Client: My target is an InsH N-terminal domain-containing transposase protein from Leucothrix, possibly just one domain of it: MRLDSNHQLYKLSKRVDWPYLESELSHFFKDNNGAQHRFMAGMVYLKDVSKMSSNEAIQQWGKCPYWRYLCGGSEAVETTEYPYSPQLLDVWTRSLEGEGYEVLINALIRLPSRALLETAH

The starting design is a 94-residue minibinder: MPPRVLLVRVRIEVRGRPYYVEVEQQGRSFVVTLRDASGRVLAEGRAEEFFYVLDTITEVIAQVHPDPEVLEELKEIVEDIESAAHWKVLRSRN

Folding the sequences together gives this model.
């Protein structure tokens, strides 16, 4: 079974410039042996947009193939084990706090029109 | 129950008539409201997570204007509303 191309996470995964994101985020992630930038950025984003704890986000990654795809998984629906300790997601979250998170947002989402941003009070 | 936090409120026009589309965050879920010019709620929908908000905006508008030509005309502004809400969700992570 393959992923549905109409799913919003599939569309997001396809439109993100992953090499650009890696280039912009590389200096925020020190000592990241074994972890790809896409995986780390994807998990921090998914955790934040879903307002989950790290443990909850990890469980959701295990349940949802679209979460796995955003984080660099295959287009197949097959399950896999989460490959890192849960504590590392907390570390990655802290590594992006402030400037790194602004870079992450700008790499992941399309900017809305200025008028819409100004009316969101 | 968690408070509803307004993310975006956008005036749209459909066939010469003004409406307001509101997207609010409530805990982990989102509420989309369509109001008329007087502020009366015409339709409401709930998205259980952010990734359903775009479809929910479309469905809420469709409750009042089900004509596919109307929905196609609004496609770009609906996508902009979702993008503005997306930006607000991520920038409110304090």
């Amino acid at each position: 079974m393959r992923l549905d191309s109409n799913h919003q996470l599939y569309k997001l995964s396809k439109r993100v410039d992953w090499p650009y994101l890696e280039s912009e985020l590389s200096h925020f992630f020190k000592d990241n042996n074994g972890a790809q930038h896409r995986f780390m950025a994807g998990m921090v984003y998914l955790k934040d947009v879903s307002k989950m704890s790290s443990n909850e986000a990890i469980q959701q990654w295990g349940k949802c193939p679209y979460w796995r795809y955003l984080c660099g998984g295959s287009e197949a629906v097959e399950t896999t084990e989460y490959p890192y300790s849960p504590q590392l997601l907390d570390v990655w979250t802290r590594s992006l706090e402030g400037e790194g998170y602004e870079v992450l947002i700008n790499a992941l989402i399309r900017l809305p029109s200025r008028a819409l941003l100004e009316t969101a009070h | 129950m968690p408070p509803r936090v307004l993310l975006v409120r956008v005036r749209i026009e459909v066939r010469g008539r003004p409406y307001y589309v509101e997207v609010e965050q409530q805990g982990r879920s989102f509420v989309v409201t369509l109001r008329d010019a007087s502020g009366r709620v015409l339709a409401e929908g709930r998205a259980e997570e952010f990734f359903y908000v775009l479809d929910t905006i479309t469905e809420v508008i469709a409750q009042v204007h089900p004509d596919p030509e109307v929905l196609e005309e609004l496609k770009e502004i609906v996508e902009d509303i979702e993008s503005a809400a997306h930006w607000k969700v991520l920038r409110s992570r304090n």

How does it sit?

Consultant: Every structure and outcome here is a computed prediction, not an assay result. The binder's second helix supplies much of the interface. Its H86, W87 and L90 cover a largely hydrophobic target surface that includes Y45, V49, I105 and I109, while its D80 and R91 form salt bridges with target R110 and E102, respectively. On the first helix, binder F50 and F51 meet target V49. The first strand lies against target L116 and A120, and binder loop residue R28 pairs with target E56. Each candidate is built on the best design so far, the incumbent, and compared with it.

Client: Would R91E with R93E hurt how this binder sticks to the target?

Consultant: No, no real effect is predicted, and the incumbent stays. Binder position 91 loses its salt bridge to target E102, while loop position 93 has no lasting contact either way. Binder D80 gains a hydrogen bond to target S113. The lost bridge may be dispensable, or its loss offset.

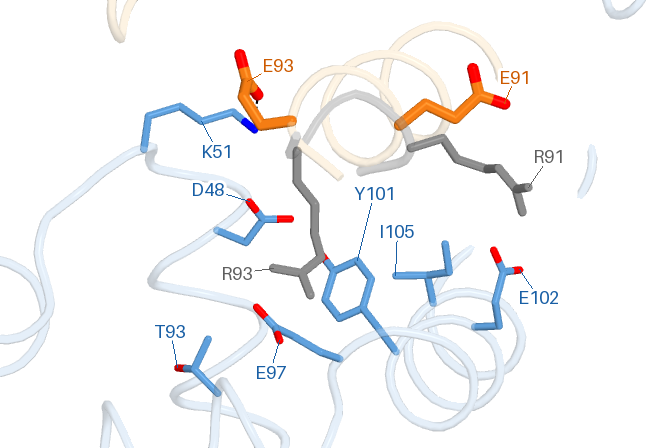
R91E and R93E near target D48, Y101 and E102, with old side chains gray, new ones orange and target residues blue. Dashes in these pictures mark polar contacts in a single prediction; a bond that most other predictions lack is treated as absent in the text.

Client: Could you help me understand how L54S with H86W affects recognition?

Consultant: Predicted recognition suffers badly. In the incumbent, first-helix L54 touches target Q8, and binder H86 hydrogen-bonds to target Y45 while resting against I109. The candidate cannot be placed reliably. Tryptophan may be too bulky, or serine may remove useful packing.

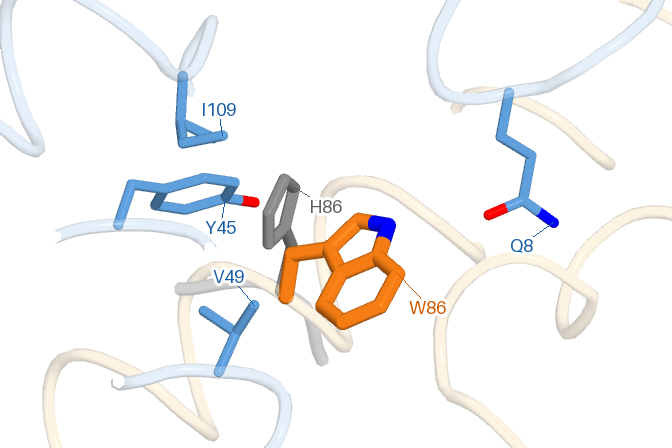
H86W beside target Y45, V49 and I109.

Client: Do H86R and R93A make this a weaker binder?

Consultant: Yes, it's predicted to be far weaker, with no dependable binding arrangement. Binder R93 has no stable contact to lose, so I suspect position 86, where a long, charged arginine replaces the ring lying against target Y45 and I109.

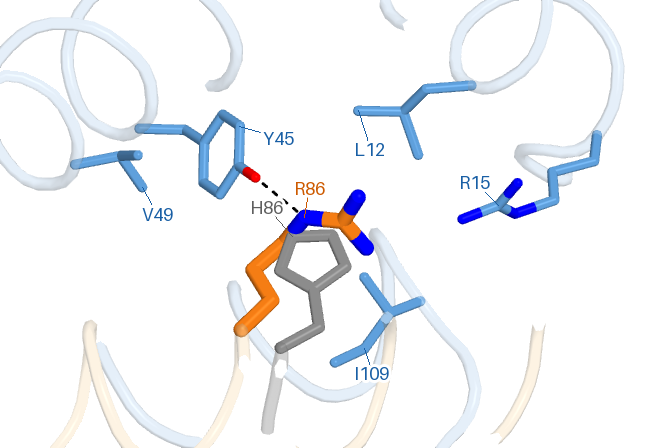
H86R with target R15, Y45, V49 and I109.

Client: State how the L7F and H86F substitutions alter the interaction.

Consultant: The predicted interaction is greatly diminished, and its geometry is uncertain. Binder L7, on the first strand, only grazes target A120. Phenylalanine at 86 keeps a ring but cannot make histidine's hydrogen bond to target Y45. That loss could matter, as could added bulk at either site.

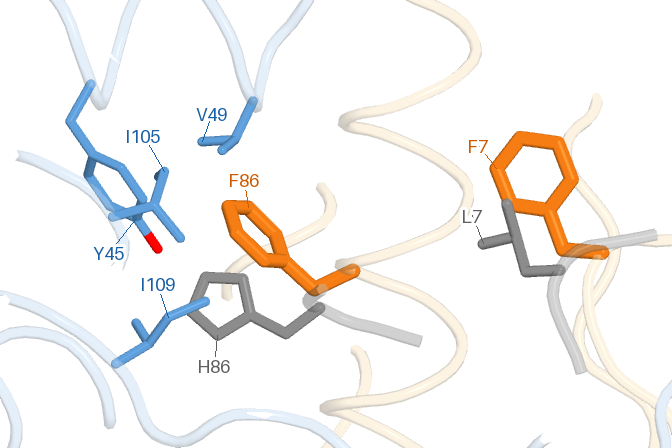
H86F and L7F, with target Y45, V49, I105 and I109.

Client: Would S83A with A84I hurt binding?

Consultant: No, it's predicted to help, actually, and both enter the incumbent. On the second helix, binder position 83 gives up a hydrogen bond to target R110 but stays against P112. Isoleucine at 84 keeps alanine's contact with target P112 and also reaches L116, while binder D80 gains contact with that proline. Fuller hydrophobic coverage may explain the gain, though neither substitution is tested alone.

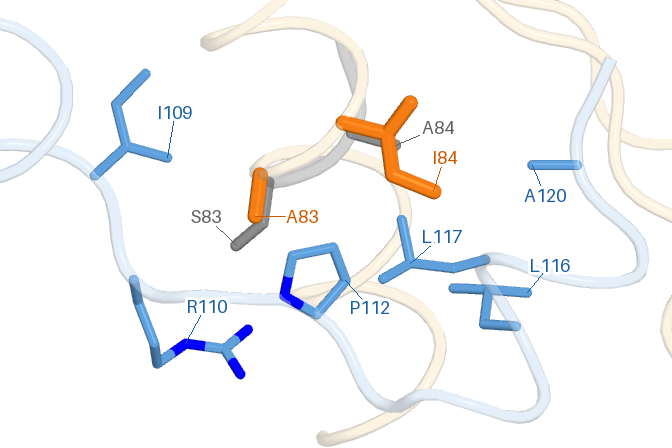
S83A and A84I near target R110, P112 and L116.

Client: I wonder what D55Y with I81G does to recognition.

Consultant: Recognition is expected to suffer severely, and no convincing complex emerges. Beforehand, binder D55 on the first helix has no persistent contact, and I81 on the second only brushes target L116, so the contacts explain little. Glycine might destabilise the binder's helix.

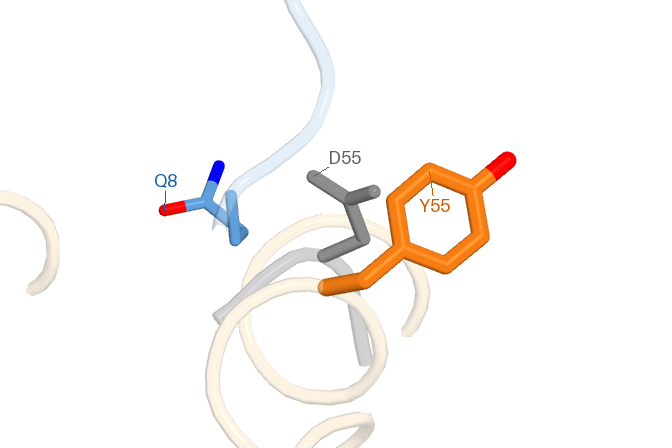
D55Y near target Q8, with the candidate laid onto the incumbent's pose.

Client: Do L6F and L90Y weaken binding?

Consultant: Yes, predicted binding is much weaker, without a trustworthy placement. Binder L6, on the first strand, hardly meets target H121, but L90 nestles among target Y45, V49, Y101, I105 and I109. Tyrosine's larger ring and polar hydroxyl may fit that pocket poorly, although L6F could contribute.

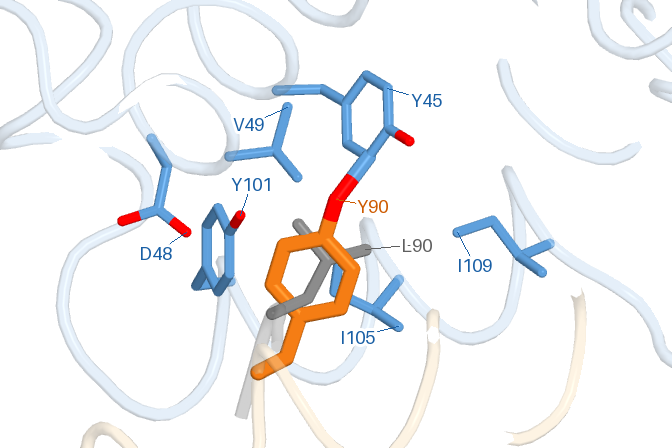
L90Y among target Y45, V49, Y101, I105 and I109.

Client: Tell me how R28M with E79P alters the interaction.

Consultant: The modelled interaction is diminished. Binder R28 trades its salt bridge to target E56 and hydrogen bond to the K51 backbone for methionine's contact with target M52. Binder position 79 loses a backbone hydrogen bond to target R110. The new packing probably cannot repay those losses, and proline may distort the second helix.

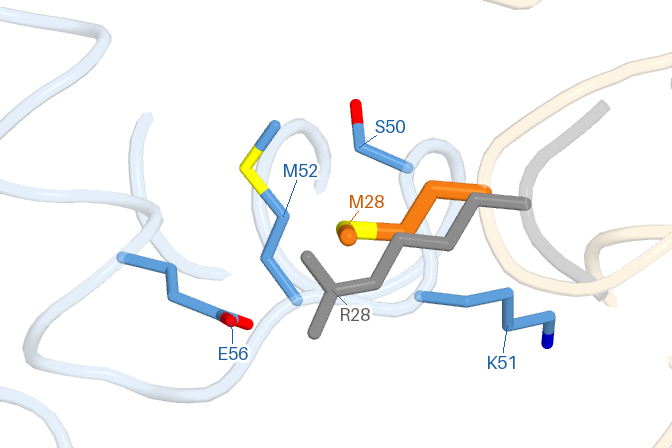
R28M beside target K51, M52 and E56.

Client: Would H86I with S92Q hurt how the binder sticks?

Consultant: No, it's expected to help, and this candidate becomes the incumbent. Isoleucine at 86 loses the hydrogen bond to target Y45 but lies against Y45, I109 and now V49, plausibly suiting that hydrophobic patch. Further along the helix, binder position 92 loses its hydrogen bond to target K51. Binder F50 also gains target L9, L46 and S50, as binder F51 leaves target Y45, L46 and V49. The benefit may come from this wider rearrangement.

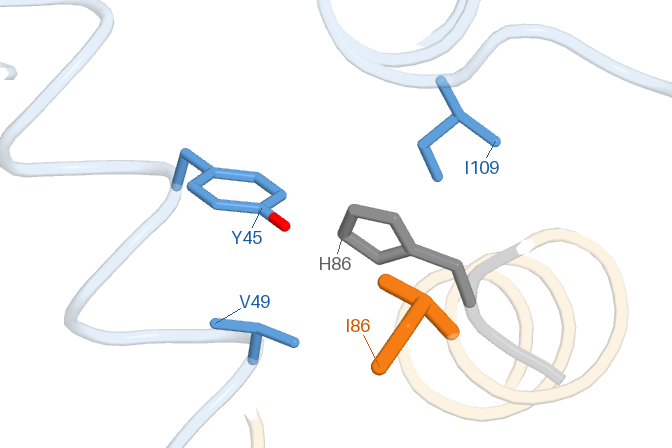
H86I with target Y45, V49 and I109.

Client: Help me understand the effect of I77K with W87R on recognition.

Consultant: Predicted recognition improves, so both substitutions are carried forward. In the incumbent, W87 rests only on target L111. Arginine stretches across target I105, I109, L111 and P112, hydrogen-bonding to N106 and the backbones of I109 and R110. Its hydrocarbon stem and polar tip seem well matched to this mixed surface. Binder position 77, on the same helix, goes from no settled contact to skimming target L116. That suggests R87 contributes more, without isolating it.

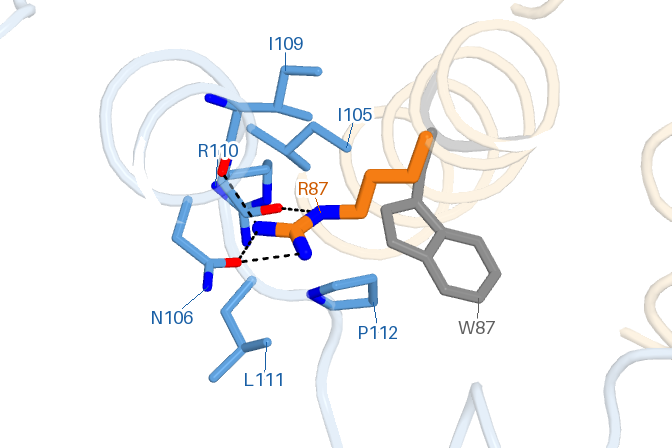
W87R among target I105, N106, I109, R110, L111 and P112.

Client: Do the reversions I84A and I86H make it a weaker binder?

Consultant: No, predicted binding is essentially unchanged, and the incumbent keeps both isoleucines. Alanine at 84 loses most of the contact with target P112, L116 and L117, while histidine at 86 recovers its hydrogen bond to target Y45. Binder F51 returns to target Y45, L46 and V49. These shifts may compensate, and neither isoleucine appears indispensable.

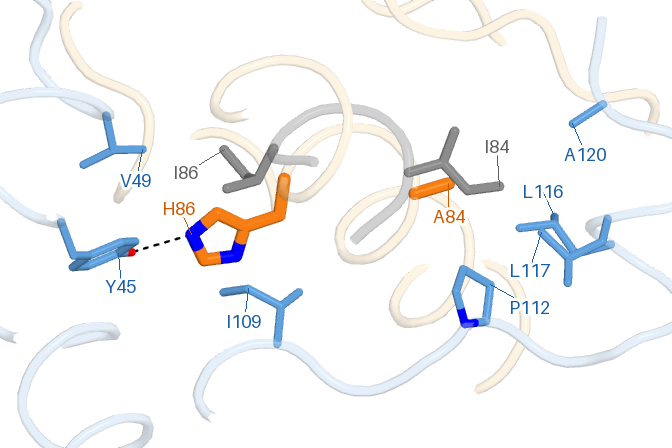
I84A and I86H with target Y45, I109, P112 and L116.

Client: State how F50A with I86K changes the interaction.

Consultant: The computed interaction is sharply diminished, with no reliable docking. The incumbent's F50 covers target L9, Y45, L46, V49 and S50, and its I86 meets target V49 and I109. Removing the ring and putting a charge nearby probably both work against this hydrophobic region.

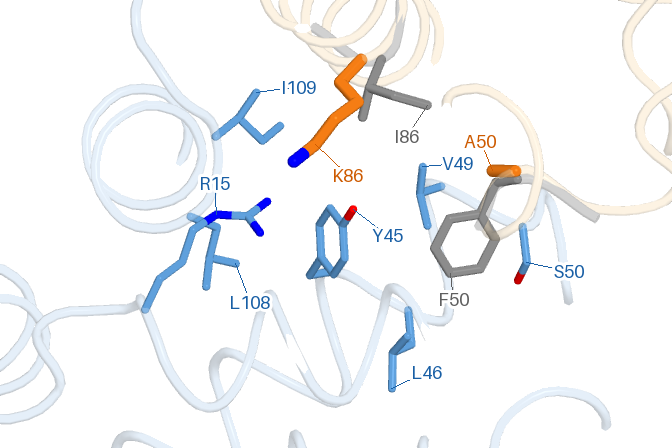
F50A and I86K laid onto the incumbent's pose, near target Y45, L46, V49 and I109.

Client: Would R11H with Q25D hurt binding?

Consultant: Yes, it's predicted to hurt a great deal. The local contacts don't explain why. First-strand position 11 goes from grazing target T119 to packing there with a backbone hydrogen bond, and second-strand position 25 goes from touching target K51 to forming a salt bridge. The cost may lie elsewhere, since binder R28 loses its bond to the target's K51 backbone and binder F50 leaves target L9 and L46.

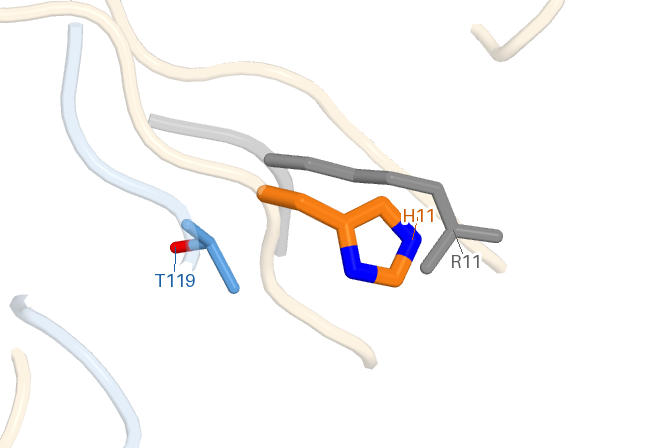
R11H beside target T119.

Client: I wonder how D80E with I86V affects recognition.

Consultant: Predicted recognition suffers greatly. Binder D80 pairs with target R110 and hydrogen-bonds to both the side chain and backbone of S113. The longer glutamate loses the salt bridge and the backbone bond. The smaller valine at 86 keeps target I109 but loses V49, and binder F50 sheds contacts too. Exact reach seems to matter even when the chemistry is conserved.

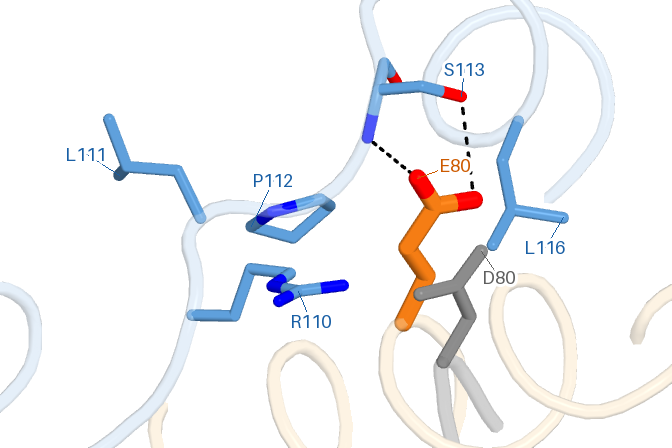
D80E near target R110, P112, S113 and L116.

Client: Do L54Q and D80Y make the binder weaker?

Consultant: Yes, far weaker in the prediction. Glutamine at 54 turns a faint contact with target Q8 into a hydrogen bond, but binder D55 loses its own bond there. Tyrosine at 80 stays against target L116 and bonds to the L117 backbone, abandoning R110, P112 and S113. Losing aspartate's network is a plausible cause.

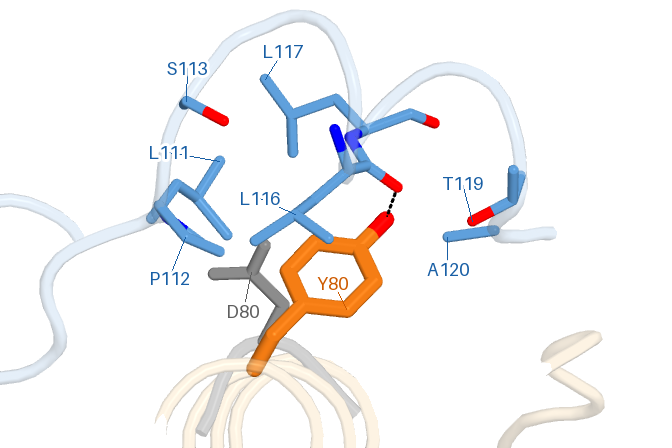
D80Y with target P112, S113, L116 and L117.

Client: Describe how V8A with E79K alters the interaction.

Consultant: The predicted interaction is strongly diminished. On the first strand, binder position 8 loses its light touch on target A120 and H121, and neighbouring binder R9 loses its backbone bond to target H121. Lysine at 79 removes the incumbent's salt bridge to target R110 and may repel that arginine.

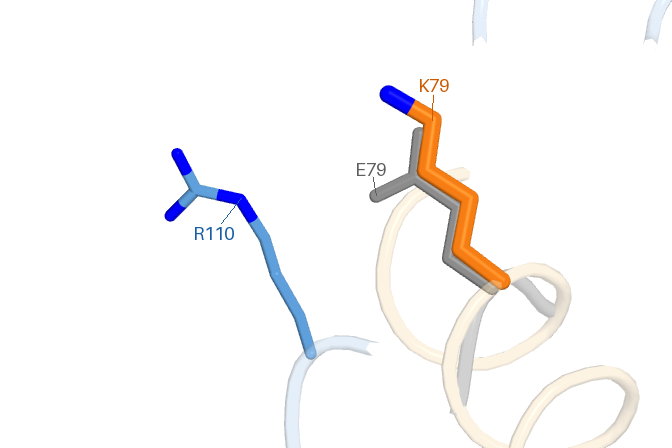
E79K beside target R110.

Client: Would R28E with A83E hurt how it sticks?

Consultant: Yes, it's predicted to hurt severely, leaving the binder's placement unresolved. Glutamate at 28 could repel target E56, the arginine's salt-bridge partner. Binder A83 sits against target R110, where an acid looks attractive but may lack room. I can't separate the effects.

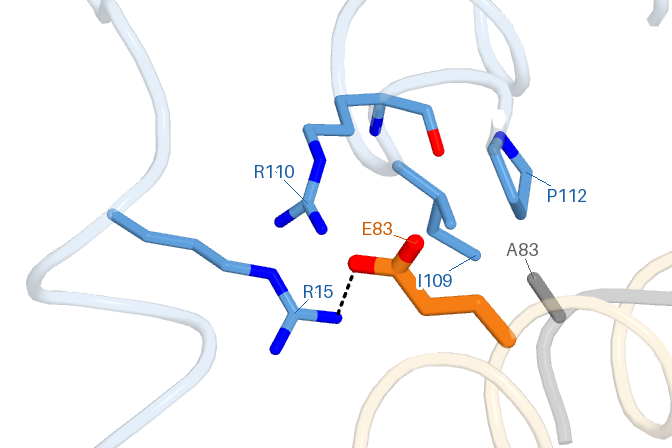
A83E near target R15, I109, R110 and P112.

Client: What do E79Q and L90F mean for recognition?

Consultant: Modelled recognition suffers heavily. Neutral glutamine at 79 loses the salt bridge to target R110. Phenylalanine at 90 retains target Y45, D48, Y101 and I105 but loses V49, while binder F50 comes away from target L9, Y45 and L46. Both the missing charge and the bulkier ring could be responsible.

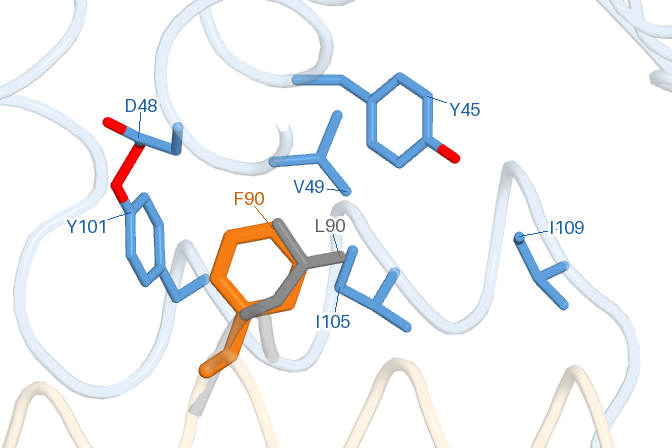
L90F among target Y45, D48, V49, Y101 and I105.

Client: Do F50W and I84R make this a weaker binder?

Consultant: Yes, it's expected to be much weaker. Tryptophan at 50 keeps phenylalanine's contacts and adds a hydrogen bond to target S50. Arginine at 84, however, loses target P112, L116 and L117, and the binder's first strand loses contacts with target A120 and H121. Since alanine at 84 is tolerated alongside I86H, arginine's charge or bulk seems a likelier problem than lost packing alone. Tryptophan may also shift the fit.

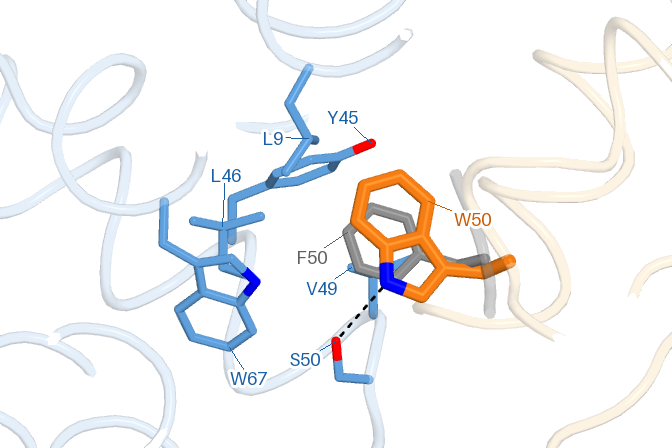
F50W among target L9, Y45, L46, V49 and S50.

Client: Which design is best overall?

Consultant: The incumbent carrying S83A, A84I, H86I, S92Q, I77K and W87R is predicted to bind far better than the start, with a confidently modelled interface. Its sequence is: MPPRVLLVRVRIEVRGRPYYVEVEQQGRSFVVTLRDASGRVLAEGRAEEFFYVLDTITEVIAQVHPDPEVLEELKEKVEDIEAIAIRKVLRQRN

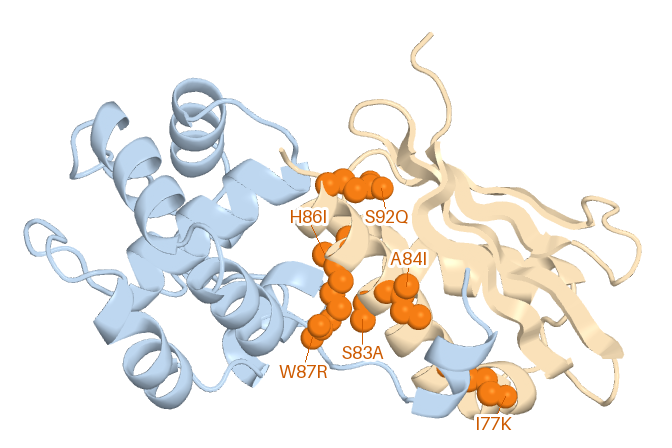
The whole final complex, with the target pale blue, the binder pale orange and side chains that differ from the start as orange spheres.

Client: What does this target want from a binder?

Consultant: The substitutions come in pairs, so preferences at single positions are inferences. The predictions favor closely fitted hydrophobic side chains over target Y45, V49, I105 and I109: phenylalanine at binder position 50, leucine at 90 and isoleucine at 86, where histidine can also serve. Near target P112, they favor a small residue at binder position 83 and a nonpolar one at 84.

Along the target's stretch from N106 to S113, they favor precise polar partners: binder E79 and D80 facing target R110, with the aspartate also bonding to target S113, and binder R87 combining packing with hydrogen bonds to the target backbone. Binder R28 holds another edge at target K51 and E56.

They disfavor large aromatics or positive charges at binder position 86, aromatics at 90, arginine at 84, glycine or proline within the second helix, and replacing the charged residues at 28, 79 and 80. Even conservative substitutions or new polar bonds can accompany weaker predicted binding when the established contacts slip.